Target, the HPt domain-containing protein of Anaerofustis stercorihominis: MNGVLNELNENGVDIKSVIERFAGNEGLCTKFILKFVDDKSFNEAKEALNEKDFEKVLVGVHTLKGVSANLGMTDLYKECDNVVIKIRANDHEIEKDMQKIEDEYDRIVNIIKKYK

Starting nanobody, numbered sequentially along the chain: QVQLQESGGGLVQAGGSLRLSCAASGSNTSFNTYGWYRQAPGKEREFVAGITSDGDTAYADSVKGRFTISRDNAKNTVYLQMNSLKPEDTAVYYCAVDKAYFPAELLPDFNDFLYWGQGTQVTVSS

Backbone model:
């Protein structure tokens, strides 16, 4: 297991499931893990929240939820899912939930950036 | 809001062909991942075919060589050409789209797309 995958595995990311999903291709796993920092969906969701555009918040957070699931980022997935559920139920009091997403997002991005 | 409209389903004899279309309307937002899924009565929805914005494709083993996925960016439309149809292809077919890019080889296990169509019935008679 290479450096970035090993550090993520030690920090709560389910890398073994990701490797299995990519049929054991660690190089491909690493490629998509490194691309994660280029994903703009969370920043777009934060901008949308400042504009109170909850449909755009939903689009951005749902996108991050899907990427998180595919990359084994289980805690990030759960925090995104909480916001998706709230917005679909017309509960727009999501500022604390968005902060939880940001904290986990930043933690993961800071790990990945070490290997770029 | 984005709405997806499937068309092209219907009744066909075994060995025949159908072409499904899925047109996106409303938002001008481009999508990066497209999929076709199907659900037969009493079964779970299953992956059929997927295509990414850069043209990468994947197919379920049961349809390889018979089905072809394609898209038209200018029309915001994804297609499923279904040849050599079998009775076991009978199902409701759903298109799905997402703004996130997912490599096509991940699509068999992925089913939480941002938008789903309402489905079109395909029935293949013996």
């Amino acid at each position: 297991m290479n450096g970035v995958l090993n550090e993520l595995n030690e920090n709560g990311v389910d890398i073994k499931s990701v490797i299995e999903r990519f049929a054991g291709n660690e190089g491909l796993c690493t490629k998509f893990i490194l691309k994660f920092v280029d994903d703009k969906s969370f920043n777009e969701a934060k901008e949308a929240l400042n504009e109170k555009d909850f449909e755009k918040v939903l689009v951005g957070v749902h996108t991050l939820k899907g990427v998180s699931a595919n990359l084994g980022m289980t805690d990030l997935y759960k925090e995104c899912d909480n916001v998706v559920i709230k917005i679909r139920a017309n509960d727009h009091e999501i500022e604390k939930d968005m902060q939880k997403i940001e904290d986990e997002y930043d933690r993961i991005v800071n790990i990945i950036k070490k290997y770029k | 809001q984005v709405q997806l409209q499937e068309s092209g389903g219907g009744l066909v004899q075994a060995g025949g062909s159908l072409r499904l279309s899925c047109a996106a309307s409303g938002s001008n937002t481009s999508f990066n991942t497209y999929g076709w899924y199907r659900q037969a009565p009493g079964k779970e929805r299953e992956f059929v075919a997927g295509i990414t914005s850069d043209g990468d494709t994947a197919y379920a083993d049961s349809v390889k060589g018979r089905f072809t996925i394609s898209r038209d960016n200018a029309k915001n439309t994804v297609y499923l050409q279904m040849n050599s149809l079998k009775p076991e292809d009978t199902a409701v077919y759903y298109c799905a789209v997402d703004k996130a890019y997912f490599p096509a080889e991940l699509l068999p296990d992925f089913n939480d797309f941002l938008y789903w169509g309402q489905g079109t019935q395909v029935t293949v008679s013996s």

All structures and outcomes here are computed predictions, not laboratory measurements.

## Round 1

Problem: In the binder's third antigen-binding loop, CDR3, is changing Lys99 to Arg, Ala100 to Leu, Asp112 to Thr and Phe113 to Gly deleterious to binding? The starting design has no reliable placement on the target, so its contacts are unknown.

Solution: Yes, it is predicted to be deleterious, and the starting design remains the current lead. The variant cannot be placed reliably either, so contacts offer no explanation.

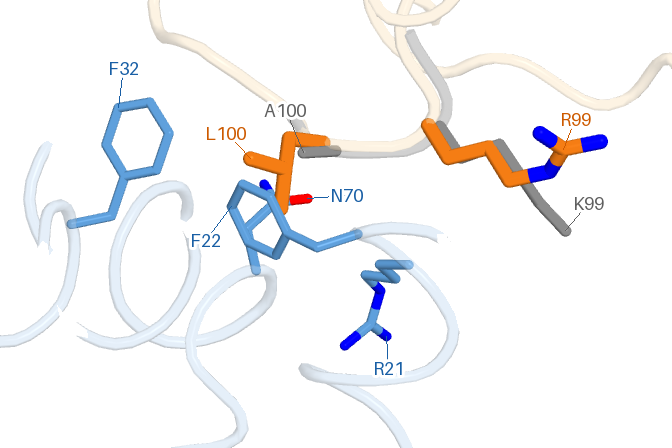
Ala100 to Leu and Lys99 to Arg with target Arg21, Phe22, Phe32 and Asn70, showing old side chains in gray, new ones in orange and target residues in blue. The close-ups each come from a single predicted structure, whose polar contacts are dashed; the discussion ignores those that don't recur across predictions.

## Round 2

Problem: Does changing Ala100 to Val and Leu114 to Ser in CDR3 improve binding, or is it a liability?

Solution: It's a predicted liability. One position gains a branched hydrophobic side chain and the other loses one, with no clear binding mode emerging.

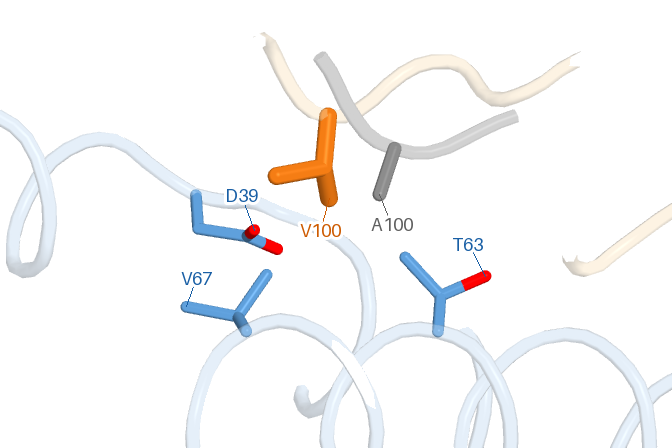
Ala100 to Val, with target Asp39, Thr63 and Val67.

## Round 3

Problem: With Lys99 to Asn, Phe110 to Leu, Leu114 to Asp and Tyr115 to Trp in CDR3, is binding stronger or weaker?

Solution: Weaker, as modelled. The loop becomes more negative, but what it faces on the target is uncertain.

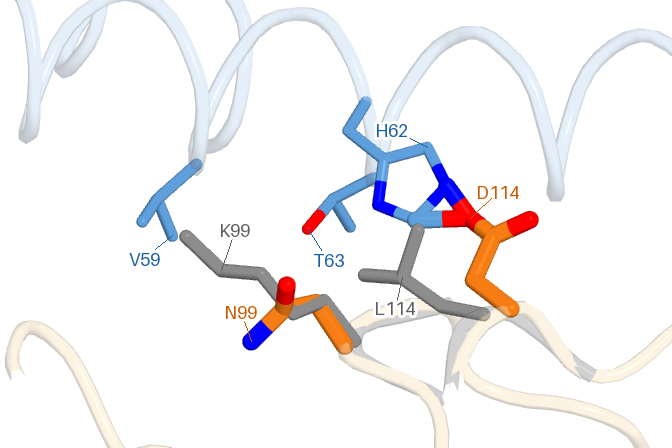
Leu114 to Asp and Lys99 to Asn, with target Val59, His62 and Thr63.

## Round 4

Problem: Would Phe102 to Trp, Leu106 to Ile, Phe113 to Leu and Leu114 to Val in CDR3 be a gain or a loss for binding?

Solution: A predicted loss. All four positions stay hydrophobic, and their new shapes do not settle the binder onto a site.

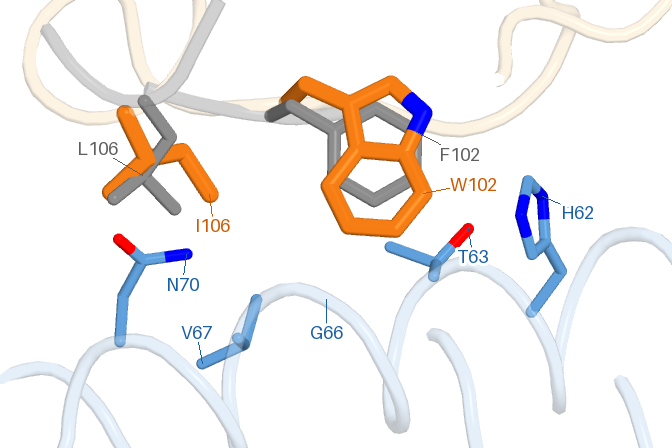
Phe102 to Trp and Leu106 to Ile, with target His62, Thr63, Val67 and Asn70.

## Round 5

Problem: Would Asp98 to Ala, Glu105 to Asp, Phe113 to Ile and Leu114 to Ala in CDR3 be considered affinity-maturing?

Solution: No, they erode predicted affinity. Every side chain shrinks, but without a dependable complex the loss cannot be traced to a contact.

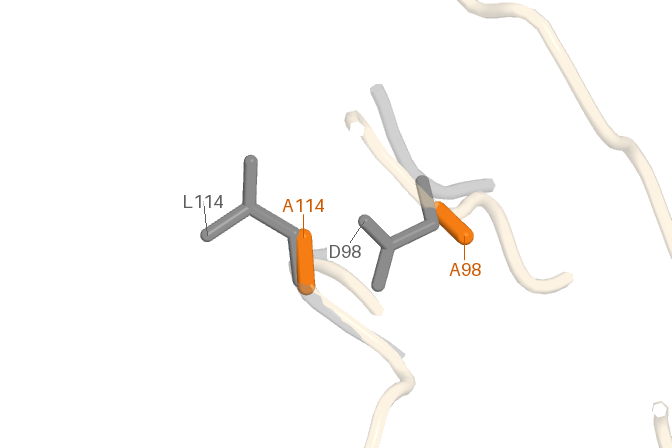
Leu114 to Ala and Asp98 to Ala, with no target residue near enough to draw.

## Round 6

Problem: Is changing Lys99 to Gln, Ala100 to Thr, Phe102 to Ile and Leu114 to Tyr in CDR3 deleterious to binding?

Solution: Yes, according to the prediction. The loop loses a positive charge and trades one aromatic ring for another elsewhere, while its docking stays unresolved.

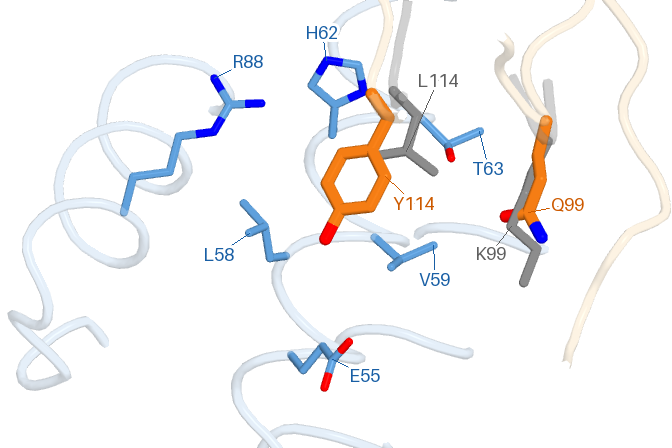
Leu114 to Tyr and Lys99 to Gln, with target Glu55, Val59, His62 and Arg88.

## Round 7

Problem: Does changing Leu106 to Val and Asp112 to Asn in CDR3 improve binding, or is it a liability?

Solution: It's a computed liability. Asn keeps the size of Asp without its charge, but the effect cannot be separated from shortening residue 106, and no contacts can be trusted.

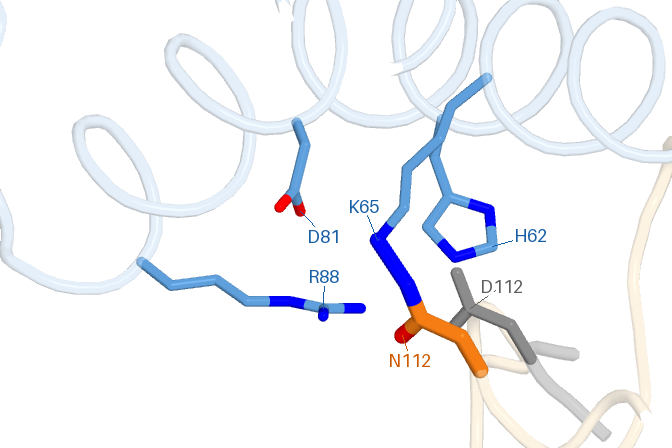
Asp112 to Asn, with target His62, Lys65, Asp81 and Arg88.

## Round 8

Problem: With Asp98 to His, Ala100 to Ser, Leu106 to Met and Asp112 to Gln in CDR3, is binding stronger or weaker?

Solution: It is expected to be weaker. Removing two carboxylates may matter, though the complex is too uncertain to show how.

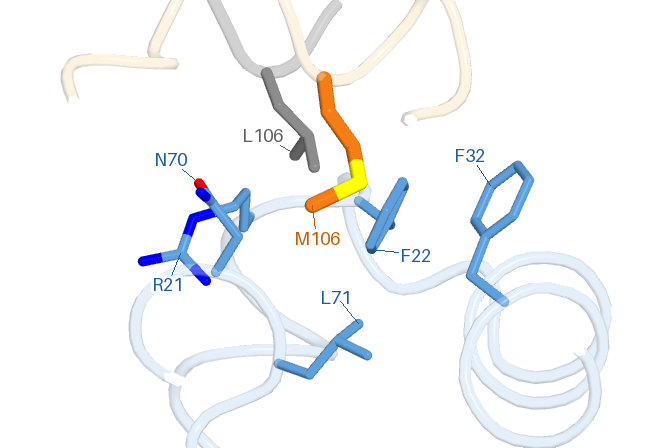
Leu106 to Met, with target Arg21, Phe22, Phe32, Asn70 and Leu71.

## Round 9

Problem: Would Glu105 to Met, Phe110 to Thr, Asp112 to Ser and Leu114 to Gly in CDR3 be a gain or a loss for binding?

Solution: A modelled loss. Dropping two large hydrophobic side chains and adding glycine could loosen the loop, but there is no firm interface to check this against.

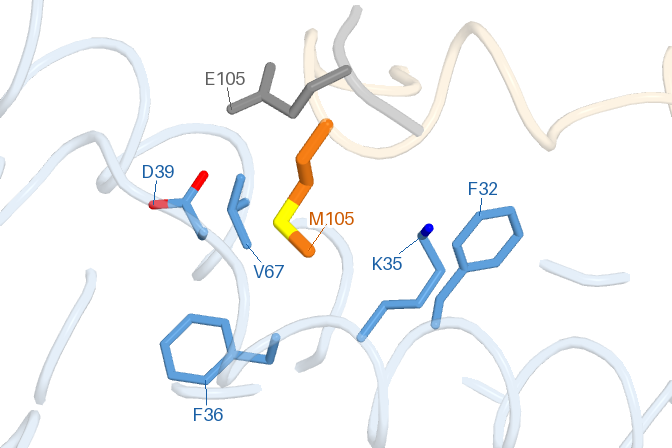
Glu105 to Met, with target Phe32, Lys35, Phe36, Asp39 and Val67.

## Round 10

Problem: Would Ala100 to Gly, Phe102 to Ser, Pro103 to Thr and Leu114 to Lys in CDR3 mature affinity?

Solution: No, computed affinity erodes. Losing proline and gaining glycine may make the loop costlier to order, although its position on the target remains undefined.

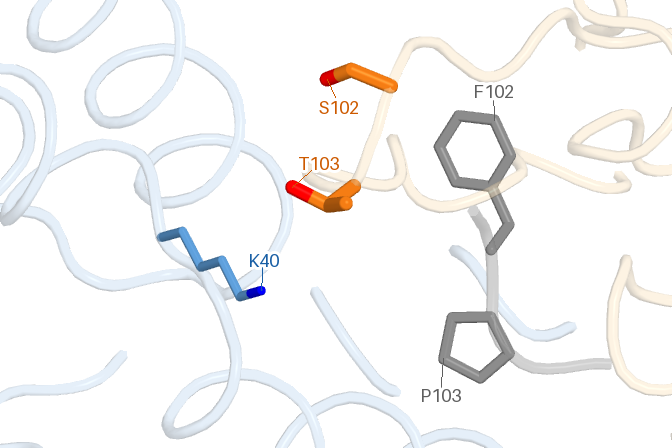
Phe102 to Ser and Pro103 to Thr, with target Lys40.

## Round 11

Problem: The current lead is still the starting design, with its contacts unknown. Is changing Tyr101 to Asp and Phe113 to Ile in CDR3 deleterious to binding?

Solution: No, it is predicted to be about neutral, and neither substitution is kept. Binder Asp101 forms a salt bridge with target Lys35, and Ile113 grazes target His62 and Arg88. Charged groups must shed water to pair, which, along with the loss of two rings, may offset the bridge.

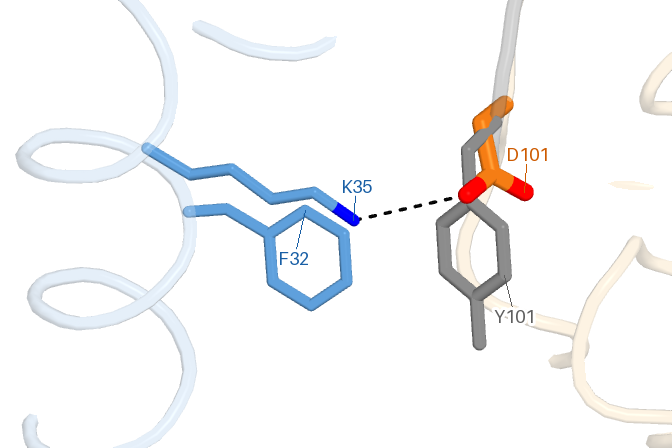
Tyr101 to Asp, with target Phe32 and Lys35.

## Round 12

Problem: Does changing Ala100 to Ile and Asp112 to Met in CDR3 improve binding, or is it a liability?

Solution: It's a liability in the prediction. The added hydrophobic surface yields no credible interface, leaving the cause open.

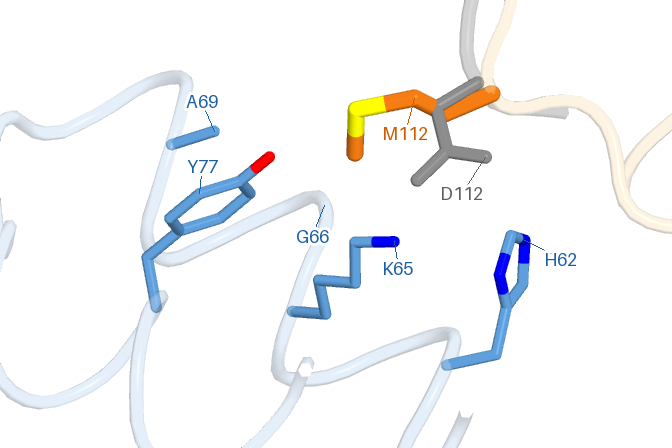
Asp112 to Met, with target His62, Lys65, Gly66, Ala69 and Tyr77.

## Round 13

Problem: With Glu105 to Gln and Phe113 to Trp, at CDR3 positions with no established contacts, is binding stronger or weaker?

Solution: Far stronger, as predicted, and this variant becomes the current lead. Binder Gln105 lightly brushes target Arg21 and Phe22, while Trp113 just reaches target His62 and Arg88. Such slight contacts do not explain so large a gain. Removing a charge or enlarging the ring may favor a loop shape that fits the target, but neither substitution is tested alone.

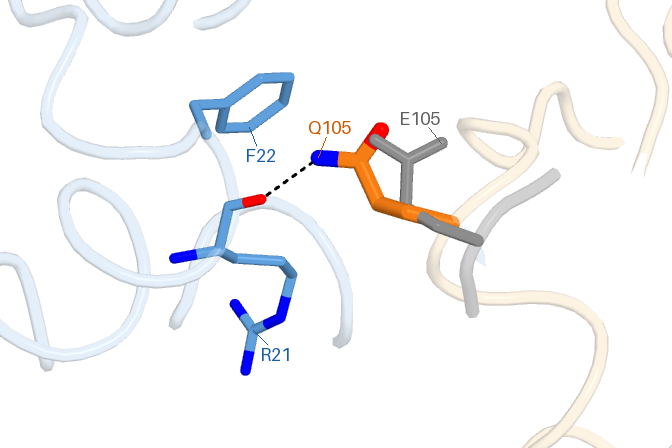
Glu105 to Gln, with target Arg21 and Phe22 and the old binder overlaid on the new placement.

## Round 14

Problem: Would Thr52 to Asn in CDR2, with Ala104 to Gly, Leu107 to Glu and Asp109 to Ala in CDR3, be a gain or a loss for binding? None of the old residues touches the target consistently.

Solution: A large predicted gain, and all four join the current lead. Ala109 skims target Ala69 and Asn70, while the other three still have no lasting contact.

Elsewhere, binder Phe102 leaves target Gly66 and settles against Arg21 and Phe22, and binder Gln1 comes to rest on target Glu55. Binder Ala100 and Leu106 lose their packing on target Thr63 and Arg21, respectively. The benefit may therefore be indirect, through a reshaped loop that seats Phe102 against an aromatic ring and an arginine, both good partners for phenylalanine. No single substitution can be credited.

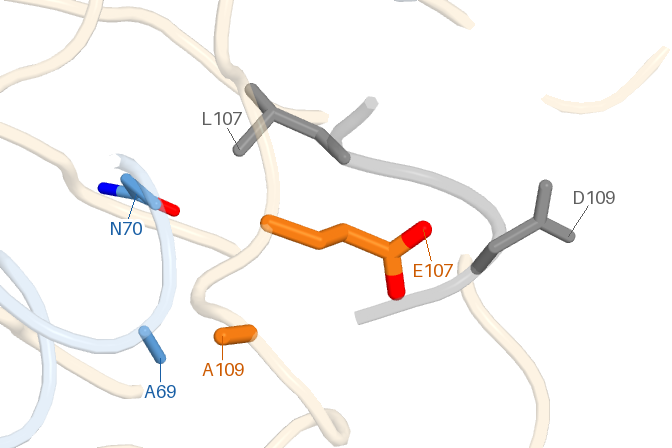
Asp109 to Ala and Leu107 to Glu, with target Ala69 and Asn70 and the old binder overlaid on the new placement.

## Round 15

Problem: Would Phe102 to Asp, Phe110 to His, Leu114 to Tyr and Tyr115 to Asn in CDR3 be considered affinity-maturing? In the current lead, Phe102 lies against target Arg21, Phe22 and Asn70, and Phe110 against target Tyr77. Leu114 covers target Val59 and His62, with a backbone hydrogen bond to Arg88. Tyr115 leans on target Glu55 and hydrogen-bonds to it.

Solution: No, predicted affinity erodes sharply, and the current lead stands. Asp102 only grazes target Phe32, His110 shifts to target Gly66 and Ala69, and Asn115 has no stable partner. Tyr114 meets target Leu58, Val59 and His62 but lacks the backbone bond.

Although binder Ala109 now sits against target Ala69, Gln1 leaves target Glu55, and binder Asp98 and Asp112 each lose a hydrogen bond to target His62. Smaller, more polar side chains probably cannot replace the broad packing of three aromatic residues, though each one's share is unknown.

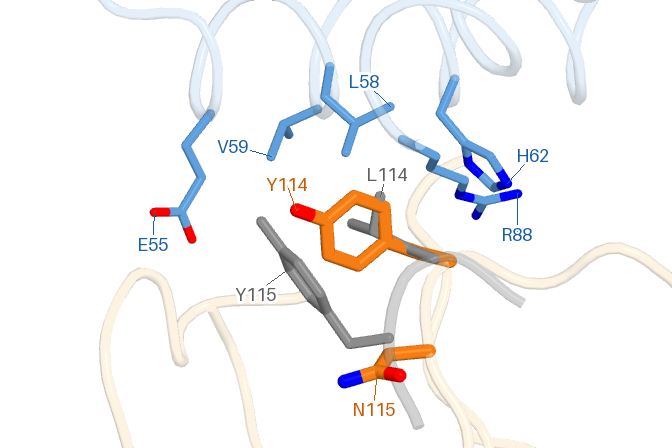
Leu114 to Tyr and Tyr115 to Asn, with target Glu55, Leu58, Val59, His62 and Arg88.

## Round 16

Problem: Is changing Tyr101 to Asn and Phe102 to Leu in CDR3 deleterious to binding? Tyr101 rests on target Phe32, and Phe102 on target Arg21, Phe22 and Asn70.

Solution: Yes, it is predicted to be strongly deleterious, and neither substitution is kept. Asn101 makes no persistent contact. Leu102 keeps target Asn70 but trades Arg21 and Phe22 for Phe32. Binder Pro103 also loses target Phe22, and Asp112 loses a hydrogen bond to target His62. This patch likely prefers flat rings to a small amide and a branched chain, though either substitution could dominate the loss.

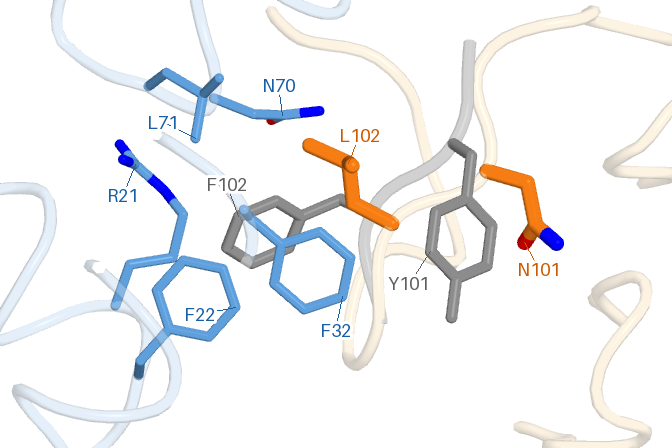
Phe102 to Leu and Tyr101 to Asn, with target Arg21, Phe22, Phe32, Asn70 and Leu71.

## What the predictions favor

The best design comes from round 14 and is predicted to bind far better than the start, with a confidently modelled interface. It carries Thr52 to Asn, Ala104 to Gly, Glu105 to Gln, Leu107 to Glu, Asp109 to Ala and Phe113 to Trp.

Final sequence: QVQLQESGGGLVQAGGSLRLSCAASGSNTSFNTYGWYRQAPGKEREFVAGINSDGDTAYADSVKGRFTISRDNAKNTVYLQMNSLKPEDTAVYYCAVDKAYFPGQLEPAFNDWLYWGQGTQVTVSS

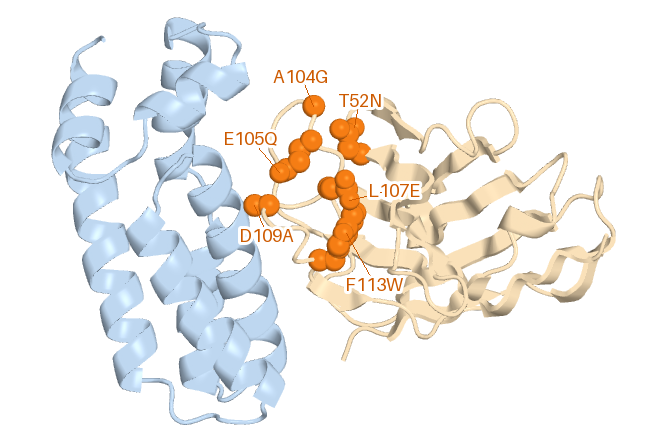
The final complex, with the target pale blue, the binder pale orange and side chains that differ from the start as orange spheres.

The predictions favor a CDR3 that lays aromatic and hydrophobic side chains on the target's helices. Binder Tyr101, Phe102 and Pro103 cover the patch of target Arg21, Phe22, Phe32 and Asn70, where the amide-bearing Gln105 adds a hydrogen bond to Asn70. The ring of Phe110 meets target Tyr77, Leu114 covers target Val59 and His62, and Tyr115 offers target Glu55 both packing and a hydrogen bond. Binder Lys99 lies along target Val59 and Thr63, and the small Ala100 fits against target Gly66.

They also favor acidic residues at binder positions 98 and 112. Both aspartates hydrogen-bond to target His62, and Asp112 forms salt bridges with target Lys65 and Arg88 despite the nearby like charge of target Asp81. Binder Trp113 and Leu114 hold Arg88 through backbone hydrogen bonds, so loop shape probably matters there too.

Because substitutions always come in groups, preferences at single positions remain inferences. With that caution, the predictions favor keeping all six accepted substitutions, and argue against removing the charge at 112, replacing Ala100 or Leu114, or trading the rings at 101, 102, 110 and 115 for smaller or more polar side chains.